Designing a minibinder against an SsgA family cell division regulator

A tryptophan stood out on the target's surface, in a short helix near the end of the chain, with a valine, a phenylalanine and a leucine continuing the nonpolar patch beyond it. The target was an SsgA family sporulation and cell division regulator from an unclassified Amycolatopsis, and the binder was a helical protein of 89 residues.

Target sequence: MTAHGAFVSFRGHEHHHTLGRRFECMGGCSIDLSYLASNPYIVELEVIRDGTYRRWEISRELLVEGMTEPAGLGMVHVCPTGGMPGRVSVIKRVALATHVELILPRRRLQELLDRSHDIVPAGAESDHYGWDAVFAALGGGC

Starting binder: MKKLFKKIFAELSKVSSKNSKKLKKLIRLANNVVENPSKETKKEFWKVFFELVEISENKEKIIKILEKIVSDFPKETREVLKKYLKKYK

Structure prediction before any mutation:
């Protein structure tokens, strides 16, 4: 038996940005990051504030790219936090006019990413996801 | 051919930072095919698969790999793949 996963928990900050309004600081939050070799493309991020939680599934590669430069063109954007050295923003559109920004310590995010790469190296994800089972289920090899 | 099939997904993951939603959807659909290999689950998988290939920076490489593995699939799947590949001949 071997459990192949990584888990890091830390404090972050949550801001809400609504079109036509100044951003709203919602305060501190607990952020849990987890990674499983069985789901090698995805980092799960759980935001916990005032007893309420929300779960985001974020591409590991997006987080890696966003650590050093703005990344993401879809619903999720990751970038170094402007004016805050050592912080990274993970931004998700949650409504038509609203997105949520989570501000994370860069070092803690790097810690999880580093541990995830020890489990499944960057670029090796396809070797750990069950593509053989998908190939067979699609009728391949027969 | 399993190795070539896997290589497609290594190439597709490079676009995940640009459209991580579609990659996540593809993984869910892949799980559905494994759990219930039906005409409907396969059709949904291939639809999103082709959409993701179209936006891939490595589209040409993926197309070449697809051409190599087409014959390893049953008739219905081969027809779907050949129809898609025809627009690149």
């Amino acid at each position: 038996m071997t459990a192949h996963g990584a888990f890091v928990s830390f404090r972050g900050h949550e801001h809400h940005h609504t079109l036509g309004r100044r951003f709203e600081c919602m305060g501190g939050c607990s952020i849990d990051l987890s990674y499983l070799a069985s789901n090698p493309y995805i980092v799960e991020l759980e935001v916990i504030r005032d007893g309420t939680y929300r779960r985001w599934e974020i591409s590991r590669e997006l987080l890696v790219e966003g650590m050093t430069e703005p990344a993401g063109l879809g619903m999720v954007h990751v970038c170094p936090t402007g004016g805050m050295p050592g912080r990274v923003s993970v931004i998700k559109r949650v409504a038509l006019a609203t997105h949520v920004e989570l501000i994370l310590p860069r070092r803690r995010l790097q810690e999880l990413l580093d541990r995830s790469h020890d489990i499944v190296p960057a670029g090796a994800e396809s070797d750990h996801y069950g593509w053989d089972a998908v190939f067979a289920a699609l009728g391949g090899g027969c | 051919m399993k190795k070539l099939f896997k290589k497609i997904f290594a190439e597709l993951s490079k676009v995940s930072s640009k459209n991580s939603k579609k990659l996540k959807k593809l993984i869910r659909l892949a799980n559905n095919v494994v759990e219930n290999p039906s005409k409907e689950t396969k059709k949904e998988f291939w639809k999103v698969f082709f959409e993701l290939v179209e936006i891939s920076e490595n589209k040409e490489k993926i197309i070449k790999i697809l051409e190599k593995i087409v014959s390893d699939f049953p008739k219905e799947t081969r027809e779907v793949l050949k129809k898609y590949l025809k627009k690149y001949k």

In the starting model, the binder's first three helices gathered around the target's Trp131, Val134, Phe135 and Leu138. The second helix also crossed the target's Tyr41 and Tyr129, while the end of the first approached an acidic edge at Glu61 and Glu65.

All structures and outcomes here came from computation, and none was measured in an experiment. A script chose each substitution and made it in the best binder so far, called the working design, against which the mutant was then judged. Substitutions always refer to the binder.

1. Lys18Ile replaced a lysine at the end of the first helix that lay against the target's Leu73. With this substitution, predicted affinity stayed about where it was. The isoleucine found no lasting contact, and the binder's Ser17 lost its hydrogen bond to the target's Glu65. Neither interaction seemed essential at this stage, and the starting binder remained the working design.

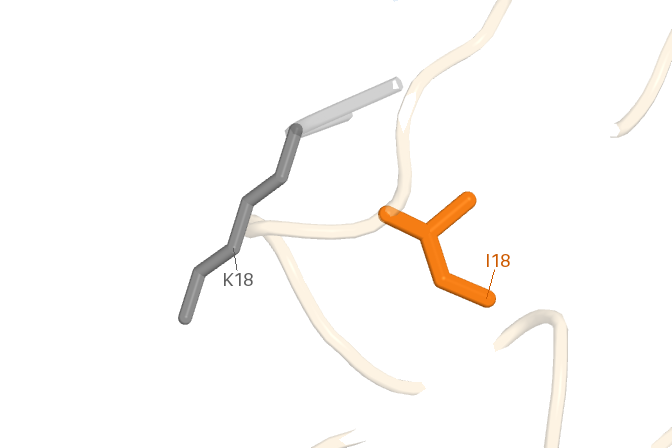
Lys18Ile, with the old binder laid onto the new pose, the old side chain gray and the new one orange; target residues, blue in these close-ups, are too distant to appear here. Throughout, dashed lines are the polar contacts of just the one model drawn; only those that persist from model to model count as bonds in the text.

2. Phe9Tyr added a hydroxyl to a first-helix ring that rested on the target's Trp131. This variant was predicted to bind worse and was dropped. The model could not place it reliably on the target, so its contacts were unknown. Burying a hydroxyl without a hydrogen-bond partner is costly, which may have been the trouble.

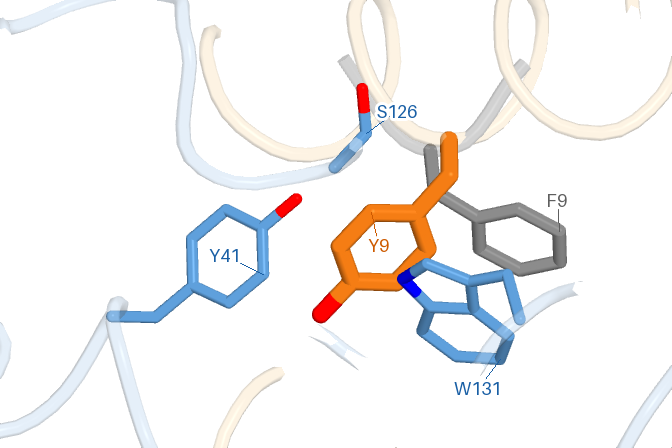
Phe9Tyr with the target's Tyr41, Ser126 and Trp131.

3. Phe9Met exchanged the same ring, the neighbor of the target's Trp131, for an unbranched side chain. The prediction was an improvement, and this mutant became the working design. Met9 kept the tryptophan contact, and the binder's Phe45 now reached Trp131 too. A flexible, nonpolar methionine probably fitted the space more easily than either aromatic residue.

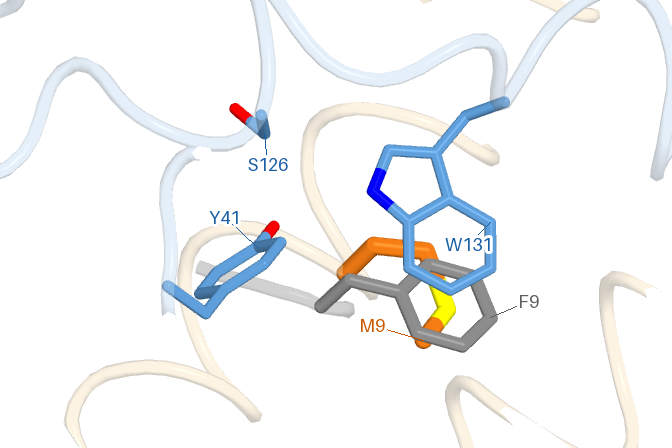
Phe9Met with the target's Tyr41, Ser126 and Trp131.

4. Phe45Met made the same exchange in the third helix, where the ring touched the target's Trp131, Val134 and Leu138. The model reported impaired binding, so Phe45 stayed. Methionine held on to the valine and leucine but missed the tryptophan. The binder's Pro37 also left the target's Ala137, although Ile27 gained a backbone hydrogen bond to the target's Tyr129. This spot apparently suited the breadth of a ring.

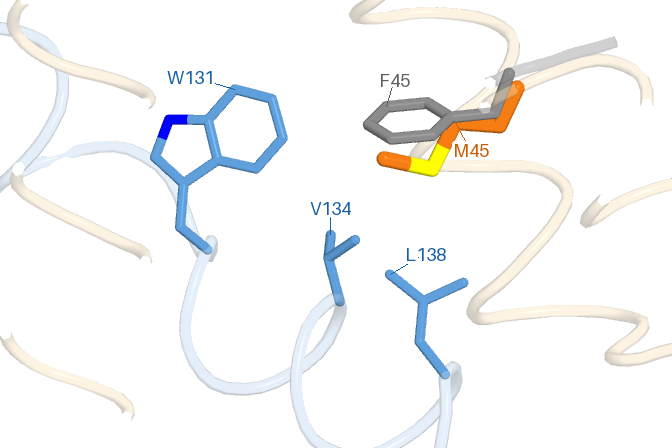
Phe45Met with the target's Trp131, Val134 and Leu138.

5. Ser16Arg put a positive charge late in the first helix, where serine only grazed the target's Glu61 and Glu65. Predicted affinity was essentially unchanged, and the arginine was not kept. It merely brushed Glu65 and formed no salt bridge, suggesting that nearby opposite charges were not enough. Far away, the binder's Asp72 gained a backbone hydrogen bond with the target's Cys142.

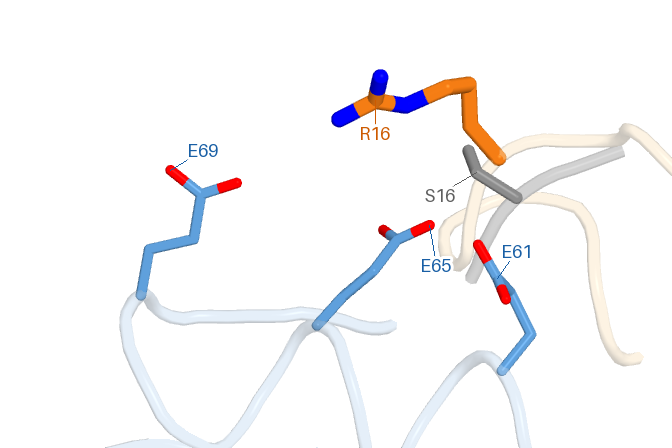
Ser16Arg with the target's Glu61, Glu65 and Glu69.

6. Lys2Pro altered the start of the first helix, where lysine by then lay against the target's Phe135 and Cys142. The variant was predicted to bind no differently, and the working design stood. Proline retained only the Phe135 contact. Helices accept proline readily in their first turn, which probably helped make it harmless.

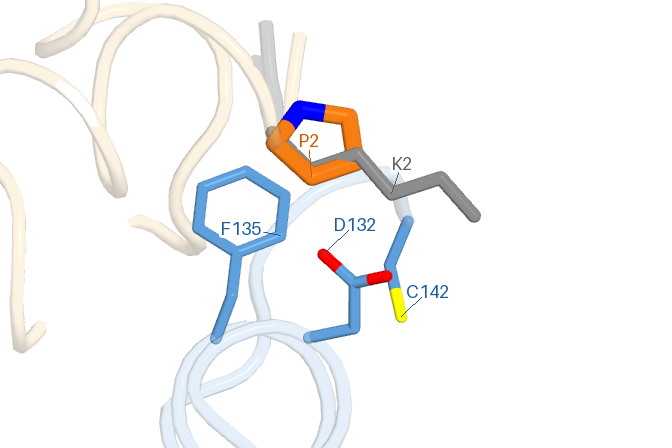
Lys2Pro with the target's Asp132, Phe135 and Cys142.

7. Ala30Met lengthened a second-helix side chain whose methyl group sat against the target's Trp131 and Val134. The prediction was a large step back from the working design, and the mutant was discarded. No trustworthy arrangement of the complex emerged. The helix likely approached the target too closely here to leave room for methionine.

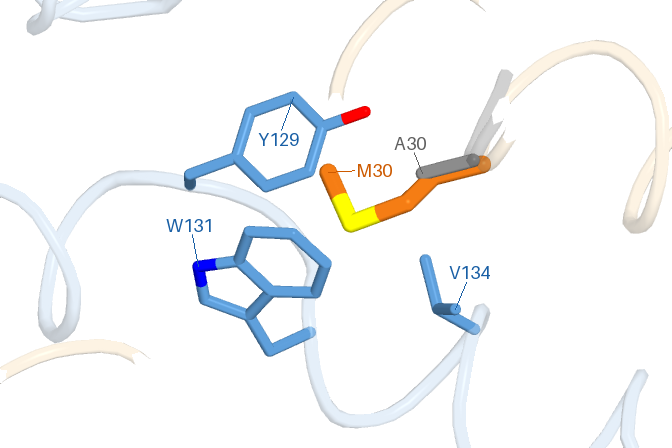
Ala30Met, laid onto the earlier design's pose, with the target's Tyr129, Trp131 and Val134.

8. Phe73Leu shrank a residue in the loop after the fourth helix that contacted the target's Phe135, Leu138 and Gly140. Modelled binding was about the same, and Phe73 was retained. Leucine touched only Phe135, and the binder's Asp72 lost its backbone hydrogen bond with the target's Gly141. These contacts with the target's tail seemed to count for little.

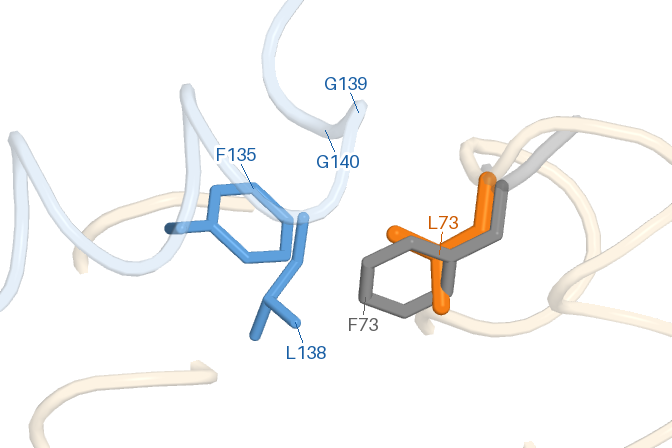
Phe73Leu with the target's Phe135, Leu138, Gly139 and Gly140.

9. Asn31Ser shortened a second-helix residue that hydrogen-bonded to the target's Tyr129. With serine there, predicted affinity held steady, and the substitution was not adopted. The serine scarcely reached the tyrosine. Water can often replace a hydrogen-bond partner at the rim of an interface, which could explain why the loss went unnoticed.

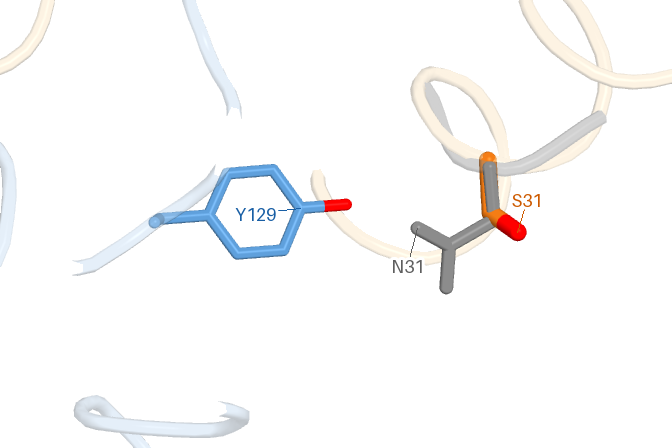
Asn31Ser with the target's Tyr129.

10. Ala30Asn brought a polar amide to the alanine position facing the target's Trp131 and Val134. This variant was predicted to bind far worse, and Ala30 stayed. Again the model could not settle on a dependable complex. Since polar asparagine and nonpolar methionine both fared badly, size was the simplest shared explanation.

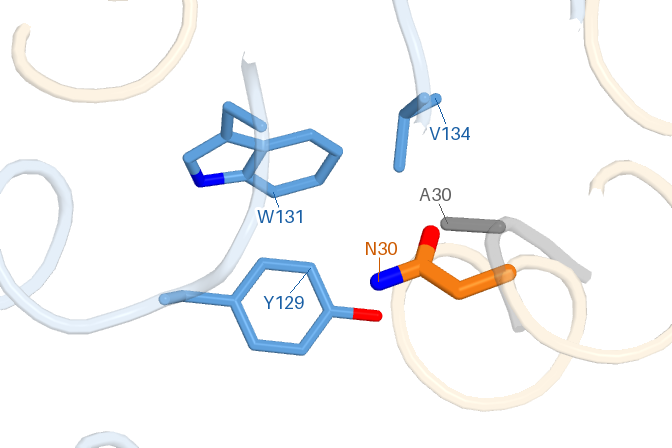
Ala30Asn, laid onto the earlier design's pose, with the target's Tyr129, Trp131 and Val134.

11. Val33Ile added a carbon to a second-helix residue in contact with the target's Ala137 and Leu138. The prediction was level with the working design, which kept its valine. Isoleucine touched the same residues, while the binder's Pro37 slipped away from Ala137. The extra bulk apparently found no further surface to cover.

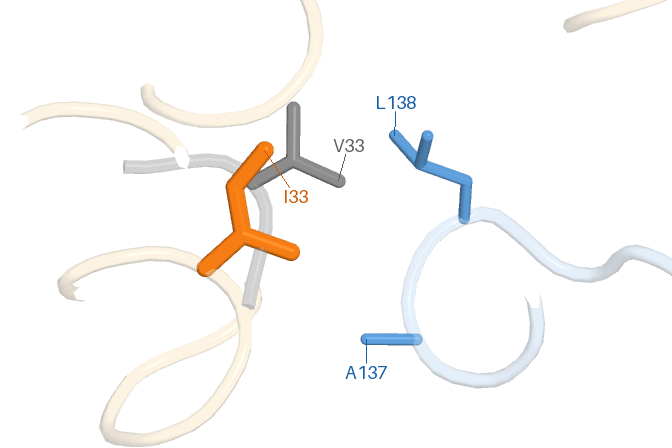
Val33Ile with the target's Ala137 and Leu138.

12. Val34Arg placed a long, charged side chain near the end of the second helix, where valine met the target's Ala133 and Val134. The model showed no real change in binding, and the mutant was set aside. Arginine preserved both contacts, presumably using its hydrocarbon stem while its charged tip stayed in water.

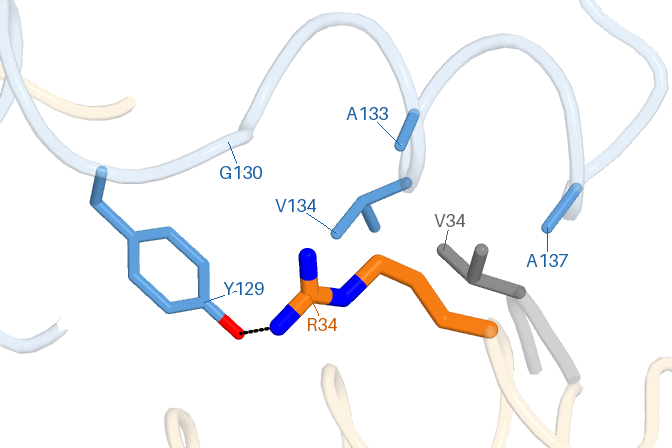
Val34Arg with the target's Tyr129, Gly130, Ala133, Val134 and Ala137.

13. Lys2Arg kept the positive charge at the position beside the target's Phe135 and Cys142. Predicted affinity rose, and Arg2 joined Met9 in the working design. Arginine lay against Asp132 and Phe135, and the binder's Lys6 gained a salt bridge to Asp132. The binder's Ser17 traded its hydrogen bond to Glu65 for bonds to the target's Ser59 and Glu61, while Phe5 and Lys24 lost touch with the target's Trp131 and Ile42, respectively. Given that proline had matched lysine, the gain may have come from arginine's broad, flat tip and this wider resettling rather than from charge alone.

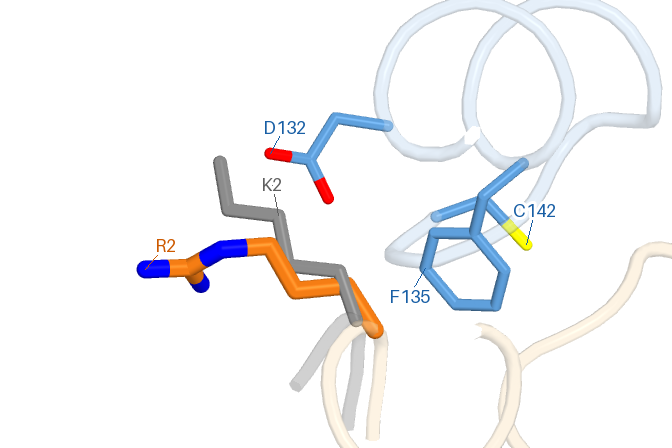
Lys2Arg with the target's Asp132, Phe135 and Cys142.

14. Pro37Arg changed the loop after the second helix, where proline rested on the target's Ala137. The variant was predicted to bind worse and was rejected. Arginine made no stable contact, and the binder's Leu26 came off the target's Trp131. Gains elsewhere, including a salt bridge from the binder's Arg28 to the target's Glu57, did not compensate. Earlier mutants had lost the Ala137 contact with mixed results, so proline's stiffening of the loop may have mattered more.

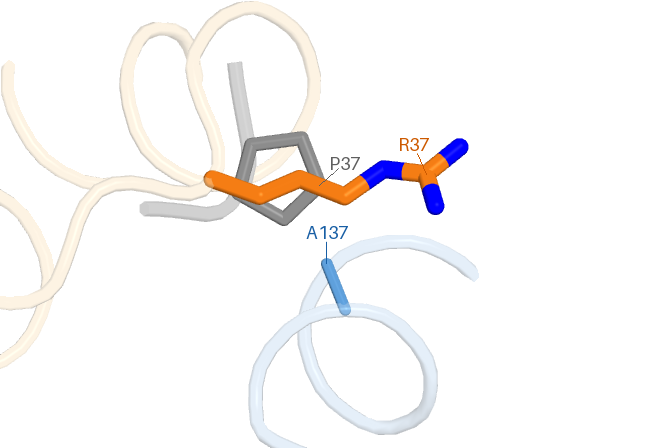
Pro37Arg with the target's Ala137.

15. Val33Ile came up again, now alongside Arg2, with valine still touching the target's Ala137 and Leu138. This time the prediction was a step down, and Val33 remained. The local contacts were unchanged and did not explain the result. Farther off, the binder's Ser17 swung from the target's Ser59 and Glu61 back to Glu65, and Lys24 regained the target's Ile42. The extra bulk may have disturbed the fit that arrived with Arg2, a cost it could not have incurred earlier.

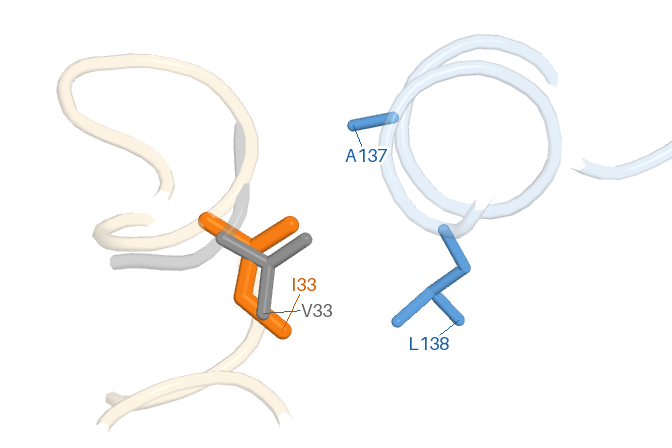
Val33Ile in the Arg2 background, with the target's Ala137 and Leu138.

16. Lys21Asp reversed a charge near the start of the second helix, where lysine had no consistent contact with the target. The model predicted greatly improved binding, and Asp21 entered the working design. The aspartate nestled against the target's Met75 and hydrogen-bonded to its backbone, while the binder's Asn19 gained a hydrogen bond to the backbone of the target's Leu73. A carboxylate can accept a hydrogen bond from a backbone NH, as lysine's side chain cannot, and this probably anchored the target's loop. Negative charge also tends to stabilize the beginning of a helix.

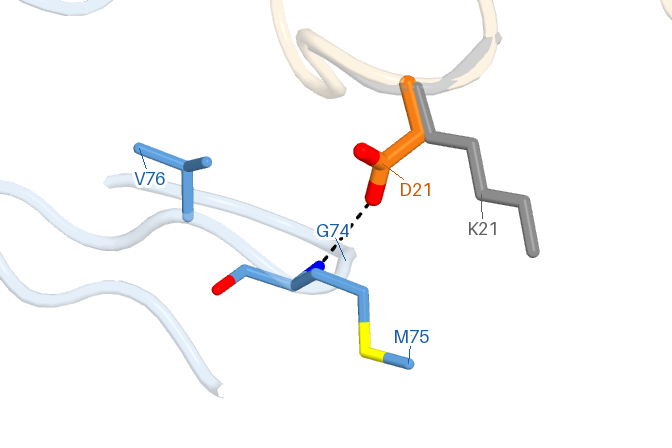
Lys21Asp with the target's Gly74, Met75 and Val76.

17. Leu23Met removed the branch from a second-helix side chain seated among the target's Tyr41, Ile42 and Ser59. Predicted affinity fell, so Leu23 was kept. Methionine touched only Tyr41, and the binder's Ser13 and Ser17 lost their hydrogen bonds to Tyr41 and Ser59, respectively, despite some new first-helix contacts. Leucine's forked shape seemed to fill this hollow better.

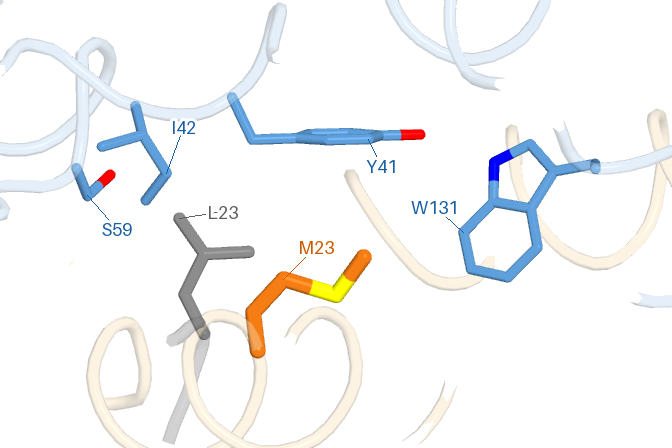
Leu23Met with the target's Tyr41, Ile42, Ser59 and Trp131.

18. Lys24Arg enlarged a second-helix residue lying along the target's Glu57. This variant was predicted to bind worse and was not carried forward. Arginine reached Ile42 as well as Glu57, but the binder's Ser17 shifted from the target's Ser59 and Glu61 to Glu65, and Asn19 lost its bond to the target's Leu73. The bulkier tip may have nudged this polar network out of register.

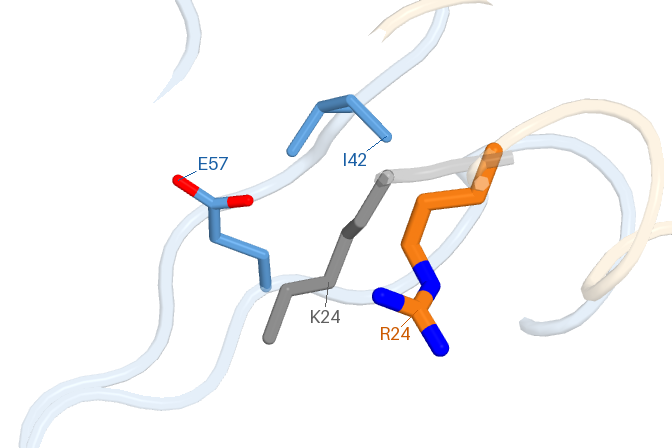
Lys24Arg with the target's Ile42 and Glu57.

The best design overall carried Phe9Met, Lys2Arg and Lys21Asp. It was predicted to bind far better than the starting binder, and its interface was modelled with confidence. In that model, the binder's Arg2 and Lys6 both formed salt bridges with the target's Asp132, and Lys18 did so with the target's Glu61 and Glu65.

Final binder: MRKLFKKIMAELSKVSSKNSDKLKKLIRLANNVVENPSKETKKEFWKVFFELVEISENKEKIIKILEKIVSDFPKETREVLKKYLKKYK

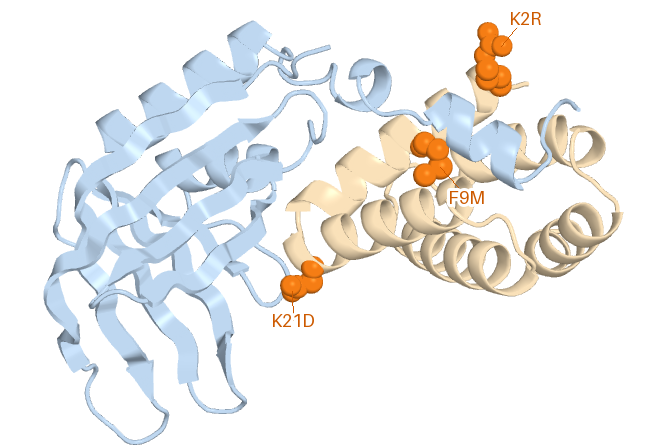
The whole final complex, with the target pale blue, the binder pale orange and the side chains that differ from the start as orange spheres.

The predictions favored a close nonpolar fit around the target's Trp131, Val134 and Leu138, with flexible methionine at binder position 9, an aromatic ring at 45 and a small alanine at 30. Branched leucine at 23 suited the hollow by the target's Tyr41, while valine at 33 and proline at 37 were preferred near its Ala137. Around this core, the models favored arginine at 2, facing the target's Asp132, and especially aspartate at 21, a short hydrogen-bond acceptor for the backbone of its Met75. Binder positions 16, 18, 31, 34 and 73 each tolerated the replacement tried, though only earlier designs were tested.

The predictions argued most strongly against a larger residue at binder position 30. They also discouraged tyrosine at 9, methionine at 23 or 45, arginine at 37, and extra bulk at 24 or 33 that might unsettle the hydrogen bonds to the target's Ser59 and Glu61.